The target is a hemerythrin-like domain-containing protein from Gammaproteobacteria.

Target sequence: MPDFPFPQPAPGFDDPLGLLRACHMRMLMHCSTLEKLPAQIDAGKQAELQETVEKIRHYFNTAAHLHHQDEERDLFPLLEEQSPDFNAAVRELSAQHPELESAWRELDARLAELDRIDDSAALDARIRAFTNAYRQHIQHEEQKVLMPAEQALNDADRKRLGRAMARRRNVAEDALPDSLK

Starting minibinder sequence: SPNGKEELTEEEIEELREIVEEMRANPEYITMIVNLVIFMAREVVEEGKISEVEIEAQISVLEEALEKNPEFRRQLERILRILRRLLRRVRQ

In silico complex, binder last:
């Protein structure tokens, strides 16, 4: 029953730009969920939030970091090989990654003690600062990097990127899509 | 096993599929917003457990998308009705 017949498959490592966009969409949804937490805490629902908050924390502590590495170690160098026109955007976006990770670490420390939060307005301000910065970062990456990358990367470049992303995640070679051999 | 409370019904899943197919058939559907809606619909179908606060967040995102993309009003309103029904079931 839940095998849903959407006409397009979920992205795999043979569609690395699609995977990066899917990660961006997941980040945006988590940001929207984070923004709901202060009102839920005001309603006394901390216990009901624990599982969802741990899911978000896990994502930003693991998958989000891997996403930044995919970009910094694989995607951005490939684009710089294609054209110096990418250099300014790549430098700006790379510099933002440690700032976002630092902002997450500060927010994560508060979320680790969700049941001890007594100032929901202070939490809301910290959440909004984080989510606004992350949304702006994603918007700039989509416009300056991912959209142009669809034109700039050929099939061999995409396969190289996809294999690197899979290797970073310790995906066994026999579990890769056949096109990535 | 599903008791209908935290899951979409078969009829709701089919309606989502029809909406997504309608959006894809429109030649203007290759946009960031269309891809976000398709991603969200897939997430709702494929996630085993979607919490009340996650559904509320998805509704807020779609309400913003509706405001900014009136050309998709019919489709987005149908998706919102499905999610609002799901939210009511989760709250019971």
């Amino acid at each position: 029953m839940p095998d849903f017949p959407f006409p397009q498959p979920a992205p795999g490592f043979d569609d690395p730009l699609g995977l990066l966009r899917a990660c961006h969409m997941r980040m945006l949804m988590h940001c929207s969920t984070l923004e709901k937490l202060p009102a839920q805490i005001d309603a006394g629902k901390q216990a009901e939030l624990q599982e969802t908050v741990e899911k978000i924390r896990h994502y930003f502590n693991t998958a989000a970091h891997l996403h930044h590495q995919d970009e910094e170690r694989d995607l951005f160098p490939l684009l710089e090989e294609q054209s110096p026109d990418f250099n300014a955007a790549v430098r700006e976006l790379s510099a933002q990654h440690p700032e976002l990770e630092s902002a997450w670490r500060e927010l994560d420390a508060r979320l680790a003690e969700l049941d001890r939060i007594d100032d929901s307005a202070a939490l809301d301000a910290r959440i909004r600062a984080f989510t606004n910065a992350y949304r702006q970062h994603i918007q700039h990456e989509e416009q300056k990097v991912l959209m142009p990358a669809e034109q700039a990367l050929n099939d061999a470049d995409r396969k190289r990127l996809g294999r690197a992303m899979a290797r970073r995640r310790n995906v066994a070679e026999d579990a890769l899509p056949d096109s990535l051999k | 096993s599903p008791n209908g409370k935290e899951e979409l019904t078969e009829e709701e899943i089919e309606e989502l599929r029809e909406i997504v197919e309608e959006m894809r058939a429109n030649p203007e559907y290759i946009t960031m917003i269309v891809n976000l809606v398709i991603f969200m619909a897939r997430e709702v179908v494929e996630e085993g457990k979607i919490s009340e606060v996650e559904i509320e967040a998805q509704i807020s995102v779609l309400e913003e998308a509706l405001e900014k993309n009136p050309e998709f009003r019919r489709q987005l309103e149908r998706i919102l009705r499905i999610l609002r029904r799901l939210l009511r079931r989760v709250r019971q």

All structures and binding effects described here come from computation, and none has been measured.

## Positions 24 and 67

Should the p.Arg24Leu + p.Glu67Lys variant be considered a downgrade from the template, our best binder so far? No, it is predicted to be essentially a lateral move. In the binder's first helix, Arg24 only grazes the target's Pro7 and Gln8, and leucine makes no lasting contact. Position 67 stays clear of the target with either charge. Little seems to be at stake here, and the starting design remains the template.

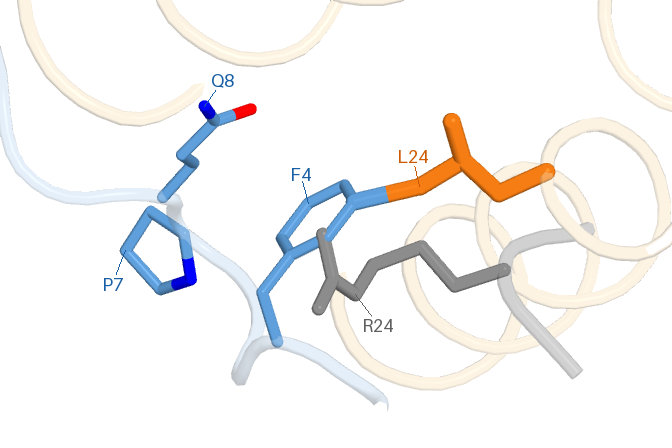
The p.Arg24Leu site near target Phe4, Pro7 and Gln8, with the old side chain in gray, the new one in orange and target residues in blue. Throughout, dashed lines are the polar contacts of just the one model drawn; the discussion ignores those that don't recur across predictions.

## Positions 26 and 57

Is binding lower or higher after p.Asn26Val + p.Ala57Gly? Lower, by prediction. The binder's loop position 26 has no steady contact either way, but Ala57, in its third helix, nestles against target Ser32 and Thr33. Glycine merely brushes Ser32 and Lys36, although binder Glu56 now reaches that lysine. Removing a well-placed methyl group, and making a helix more flexible, could explain the loss. Neither mutation is kept.

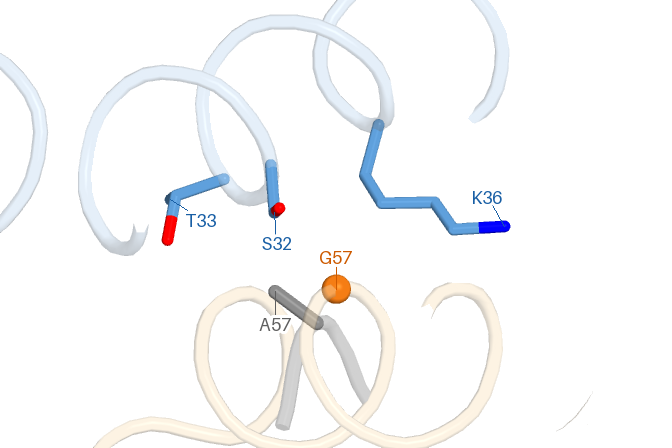
The p.Ala57Gly site with target Ser32, Thr33 and Lys36.

## Positions 47 and 54

What does p.Glu47Thr + p.Glu54Asp do to affinity? Predicted affinity decreases. Binder Glu47 loses a faint contact with target Arg26. The shorter Asp54 keeps the salt bridge to target Lys55, but trades packing against Thr52 for a hydrogen bond to Thr33. The binder shifts, gaining some contacts and losing others, including that of its Met32 with target Glu142. Preserving charge may not be enough when reach changes, and we keep the template.

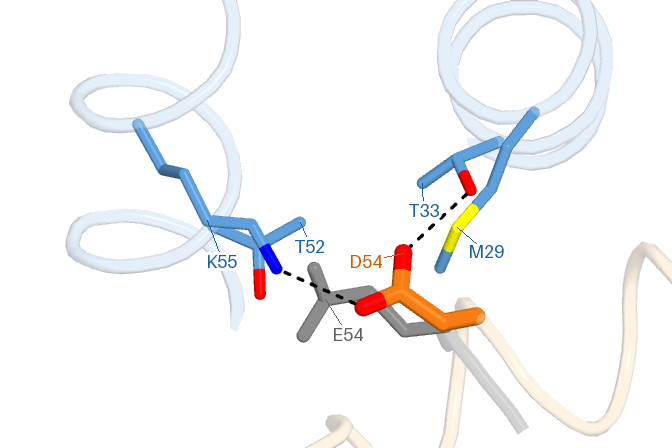
The p.Glu54Asp site with target Met29, Thr33, Thr52 and Lys55.

## Positions 53 and 58

Would swapping the template for p.Val53Phe + p.Gln58Leu improve our hit? No, it is a large predicted setback. Binder Val53 sits among target Thr33, Lys36, Gln40, Leu49 and Thr52, while Gln58 lies against Met29. The variant cannot be placed on the target with confidence, so we have no new contacts to read. A phenyl ring plausibly overfills the space that suits valine, though the leucine may contribute. Both are discarded.

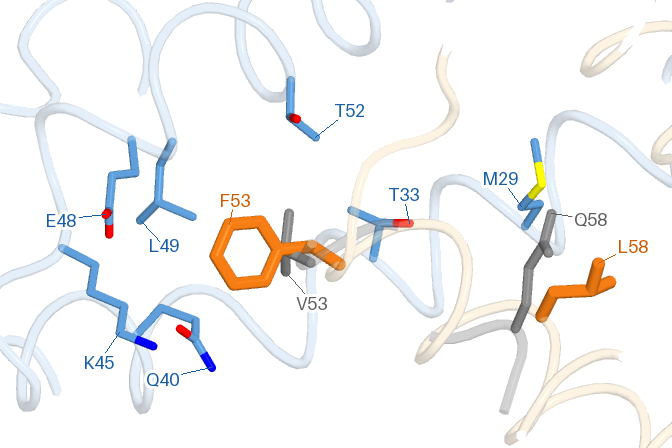
The p.Val53Phe + p.Gln58Leu sites with target Met29, Thr33, Gln40, Lys45, Glu48, Leu49 and Thr52.

## Positions 16 and 39

Does p.Leu16Gln + p.Phe39Met improve complementarity? No, modelled binding worsens. Gln16 reaches target Phe6, which Leu16 did not. In the binder's second helix, Met39 retains the ring's contacts with target Met25 and Arg26 and adds Met29. Yet binder Met32 loses target Glu142, and binder Arg42 loses its packing against Phe6. A flexible chain may be a poor substitute for a rigid ring, or glutamine may unsettle the binder's fold. The template stands.

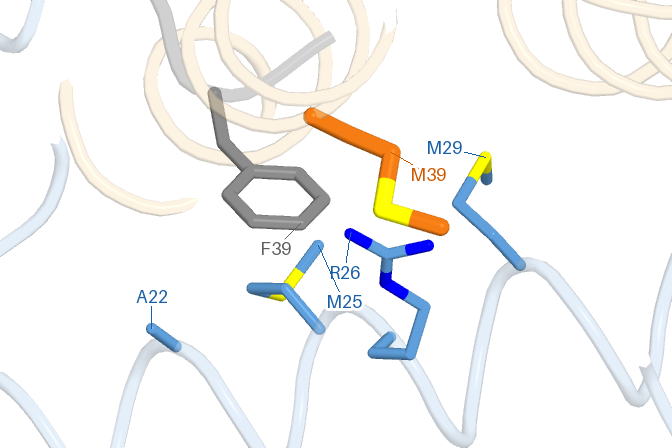
The p.Phe39Met site with target Ala22, Met25, Arg26 and Met29.

## Position 35

Is p.Asn35Gln a downgrade from the template? No, it is a predicted upgrade. Both amides only skim target Met25, so the local contact does not explain the gain. Elsewhere, binder Arg17 meets target Pro7 and binder Phe39 meets target Met29. Glutamine generally suits helices better than asparagine and may help seat the second helix. This variant becomes the template.

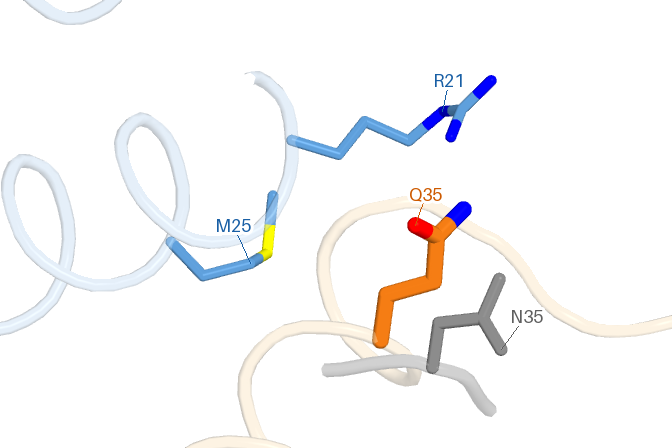
The p.Asn35Gln site with target Arg21 and Met25.

## Positions 20 and 39

Does binding end up lower or higher with p.Val20Ile + p.Phe39Tyr? It is computed to be lower. Binder Val20 rests against target Phe6, a contact isoleucine loses. Tyr39 keeps target Met25 and Arg26 and forms a hydrogen bond to the arginine, but gives up Ala22 and Met29. The new bond may not repay the lost nonpolar packing, and we carry neither mutation forward.

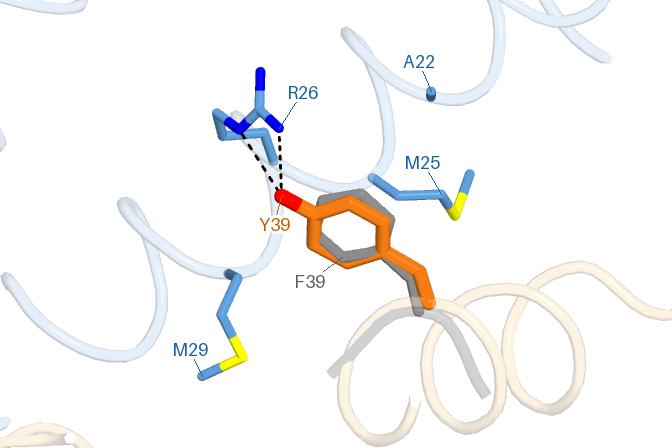
The p.Phe39Tyr site with target Ala22, Met25, Arg26 and Met29.

## Positions 26 and 40

How does p.Asn26His + p.Met40Trp affect affinity? Predicted affinity increases. Binder His26 stays away from the target, and Trp40 touches target Met29 more lightly than methionine did. Elsewhere, binder Lys5 gains a salt bridge to target Glu51 and binder Glu56 meets target Lys36. Against that, contacts with target Pro7 and Gln139 fade, and binder Arg91 approaches the similarly charged target Lys45. The contacts give neither mutation clear credit, and both enter the template.

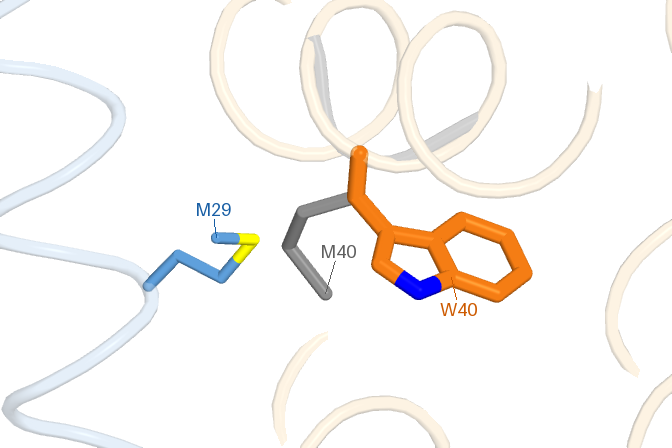
The p.Met40Trp site with target Met29.

## Position 43

Would replacing the template with p.Glu43Asp give us a better hit? No, the predicted change is lateral. Either acid in the binder's second helix forms a salt bridge with target Arg26. That arginine's long, flexible side chain probably accommodates the difference in reach. We stay with Glu43.

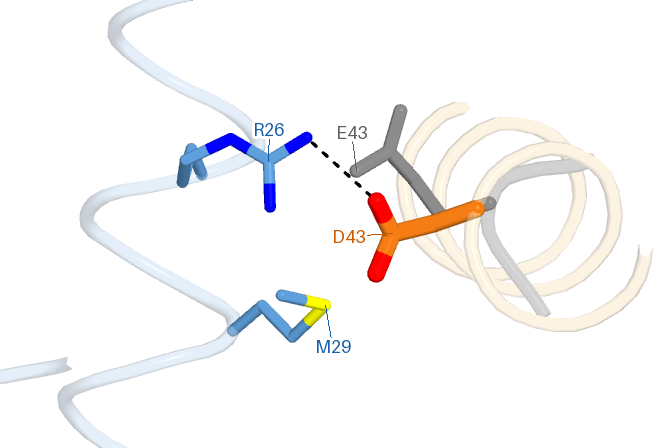
The p.Glu43Asp site with target Arg26 and Met29.

## Position 17

Does p.Arg17Glu make for a better fit? No, modelled binding is essentially unchanged. Binder Arg17 leans on target Pro5, and glutamate lets go. Meanwhile, binder Met32 reaches target Gln139, and binder Trp40 settles against target Met29 and Ser32. The proline contact is either minor or offset by these gains. Arg17 stays.

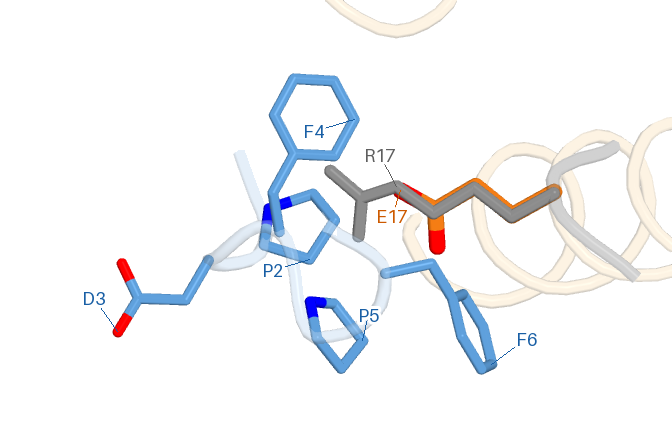
The p.Arg17Glu site with target Pro2, Asp3, Phe4, Pro5 and Phe6.

## Positions 39 and 43

Should we regard p.Phe39His + p.Glu43Ala as a downgrade? Yes, a large one in the prediction. The smaller, more polar His39 keeps target Ala22 and Met25 but loses Arg26 and Met29. Ala43 only brushes those last residues and cannot form the salt bridge. Both mutations thus loosen the hold on target Arg26, a likely cost that a new bridge from binder Glu47 to target Lys55 does not cover. The template is retained.

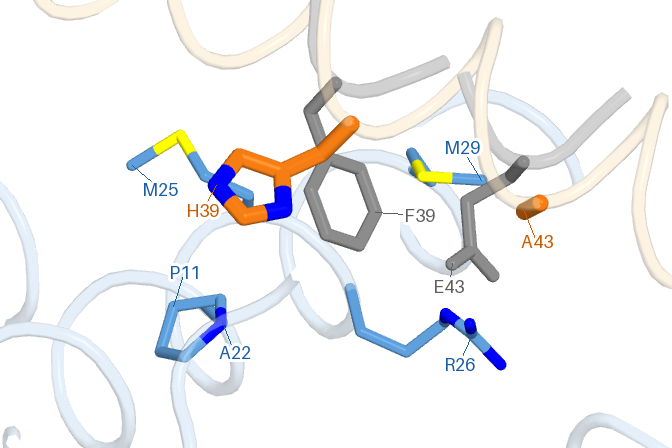
The p.Phe39His + p.Glu43Ala sites with target Pro11, Ala22, Met25, Arg26 and Met29.

## Positions 42 and 57

Is binding higher or lower following p.Arg42Gly + p.Ala57Gln? Far lower, as modelled. Glycine removes binder Arg42's hydrogen bond to the backbone of target Pro9. Gln57 touches and hydrogen-bonds to target Thr33 but leaves Ser32. The binder moves, breaking its Ser51 hydrogen bond to target Thr52, among other contacts. Crowding at position 57, the lost arginine or a glycine-weakened helix could each be responsible. Neither mutation is adopted.

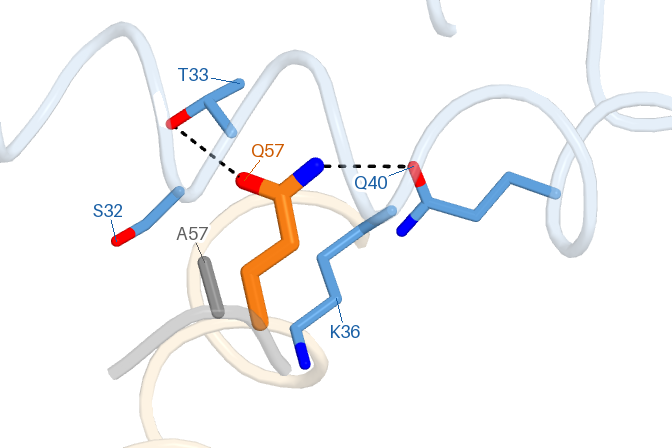
The p.Ala57Gln site with target Ser32, Thr33, Lys36 and Gln40.

## Positions 39 and 58

What happens to affinity with p.Phe39Arg + p.Gln58Asn? Predicted affinity falls sharply. Binder Arg39 forfeits the ring's packing and puts a positive charge near target Arg26. Asn58 lies more firmly against target Met29 than glutamine did, but the binder shifts and loses its links to target Gln8, Glu51 and Glu142. Repulsion in place of nonpolar contact is the likeliest explanation, and we leave the template as it is.

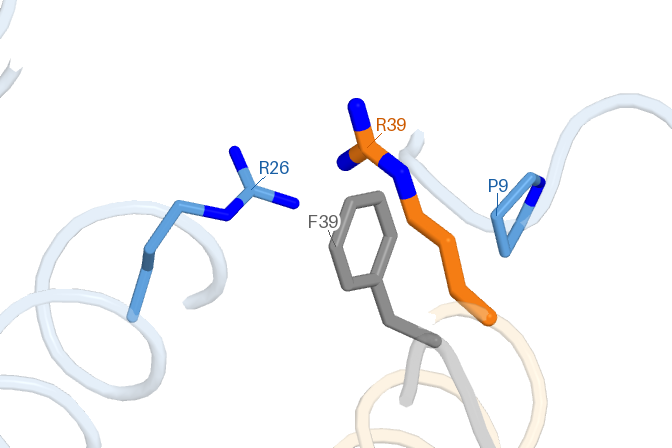
The p.Phe39Arg site with target Pro9 and Arg26, with the old binder overlaid on the new pose.

## Positions 36 and 52

Would moving to p.Leu36Phe + p.Glu52Lys improve our hit? No, the predicted setback is large. Binder Leu36 fits against target Met25, Leu28 and Met29, whereas phenylalanine finds no stable contact. Reversing the charge at binder position 52 removes the salt bridge to target Lys45. An ill-fitting ring and a lost charge pair are both plausible causes, and both mutations are dropped.

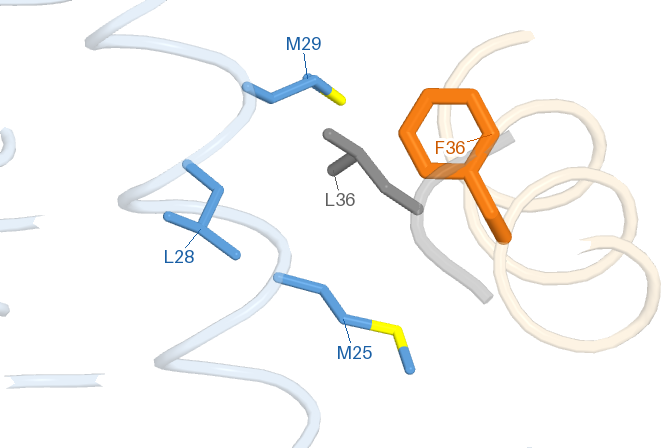
The p.Leu36Phe site with target Met25, Leu28 and Met29.

## Position 36

Does p.Leu36Glu improve complementarity? No, computed binding is about the same. Glutamate gives up target Met25 and Met29 but keeps Leu28 and hydrogen-bonds to Ser32, while binder Trp40 closes on target Met29. These gains may balance the losses, so position 36 apparently need not be strictly hydrophobic. The template keeps Leu36.

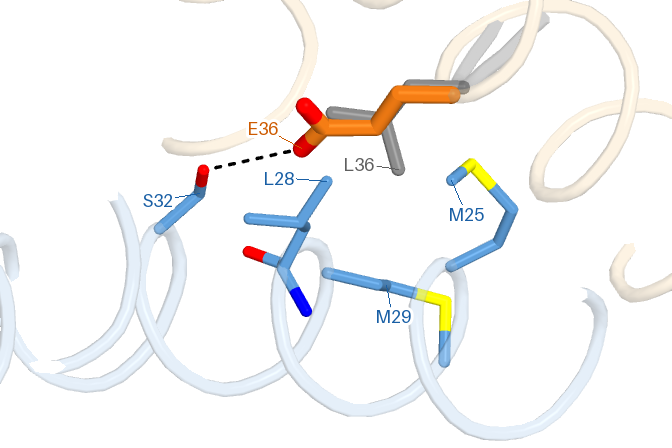
The p.Leu36Glu site with target Met25, Leu28, Met29 and Ser32.

## Positions 5 and 58

Is the p.Lys5Ile + p.Gln58Phe variant a step down from the template? No, it is predicted to be a step up. Binder Lys5 bridges to target Glu51 but also sits near target Lys55. Isoleucine rests against Glu51 without that repulsion, and binder Glu47 now pairs with Lys55. Phe58 makes no steady contact, where glutamine grazed target Met29. Binder Trp40 settles against target Met29 and Ser32, while binder Arg24 loses its hydrogen bond to target Gln8. Relieving the charge conflict may help, though neither mutation is tested alone. Both are kept.

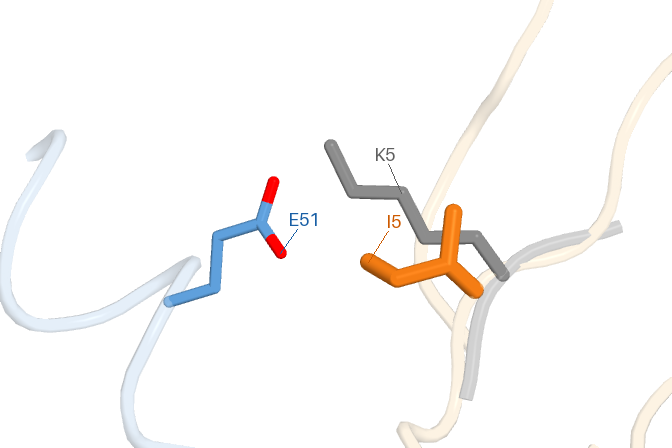
The p.Lys5Ile site with target Glu51.

## The resulting binder

The best design carries p.Lys5Ile + p.Asn26His + p.Asn35Gln + p.Met40Trp + p.Gln58Phe. Its predicted binding is far better than that of the starting design, and its interface is modelled with confidence.

Final sequence: SPNGIEELTEEEIEELREIVEEMRAHPEYITMIVQLVIFWAREVVEEGKISEVEIEAFISVLEEALEKNPEFRRQLERILRILRRLLRRVRQ

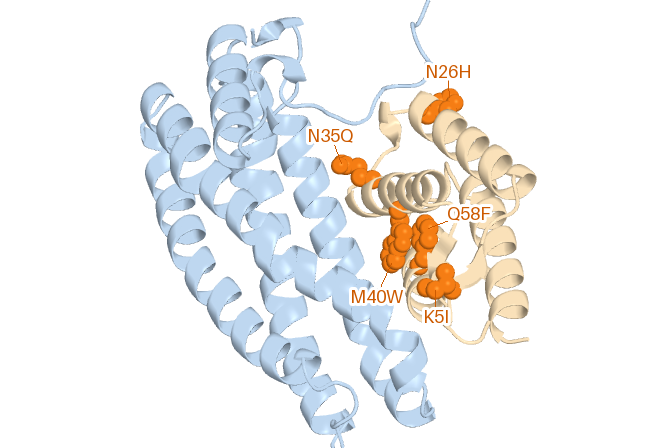
The final complex, with the target in pale blue, the binder in pale orange and side chains that differ from the start as orange spheres.

So what does this target want? Since most mutations come in pairs, preferences at single positions are largely inferences.

On the binder's second helix, the predictions favor nonpolar cover for target Ala22, Met25, Leu28 and Met29, supplied by Leu36, Phe39 and Trp40, with Met32 reaching target Gln139 and Glu142. Every variant that replaces Phe39 fares worse. Position 36 also accepts glutamate, and glutamine is preferred to asparagine at 35.

On the third helix, they favor compact side chains: Val53 in the hollow around target Thr33 and Leu49, and Ala57 against target Ser32 and Thr33. Binder Ser51, Glu56 and Ser60 add hydrogen bonds to target Thr52, Gln40 and Lys36, respectively.

For the target's positive charges, they favor acids on the binder: glutamate or aspartate at 43 for Arg26, Glu52 for Lys45, and Glu47 and Glu54 for Lys55. The uncharged binder Ile5 suits the neighborhood of target Glu51 and Lys55.

The predictions argue against bulky replacements at binder positions 36, 53 and 57, glycine at 42 or 57, and new positive charges facing target Arg26 or Lys45. They also warn against trading an existing close fit for a new hydrogen bond, which brings no predicted gain in any of these variants.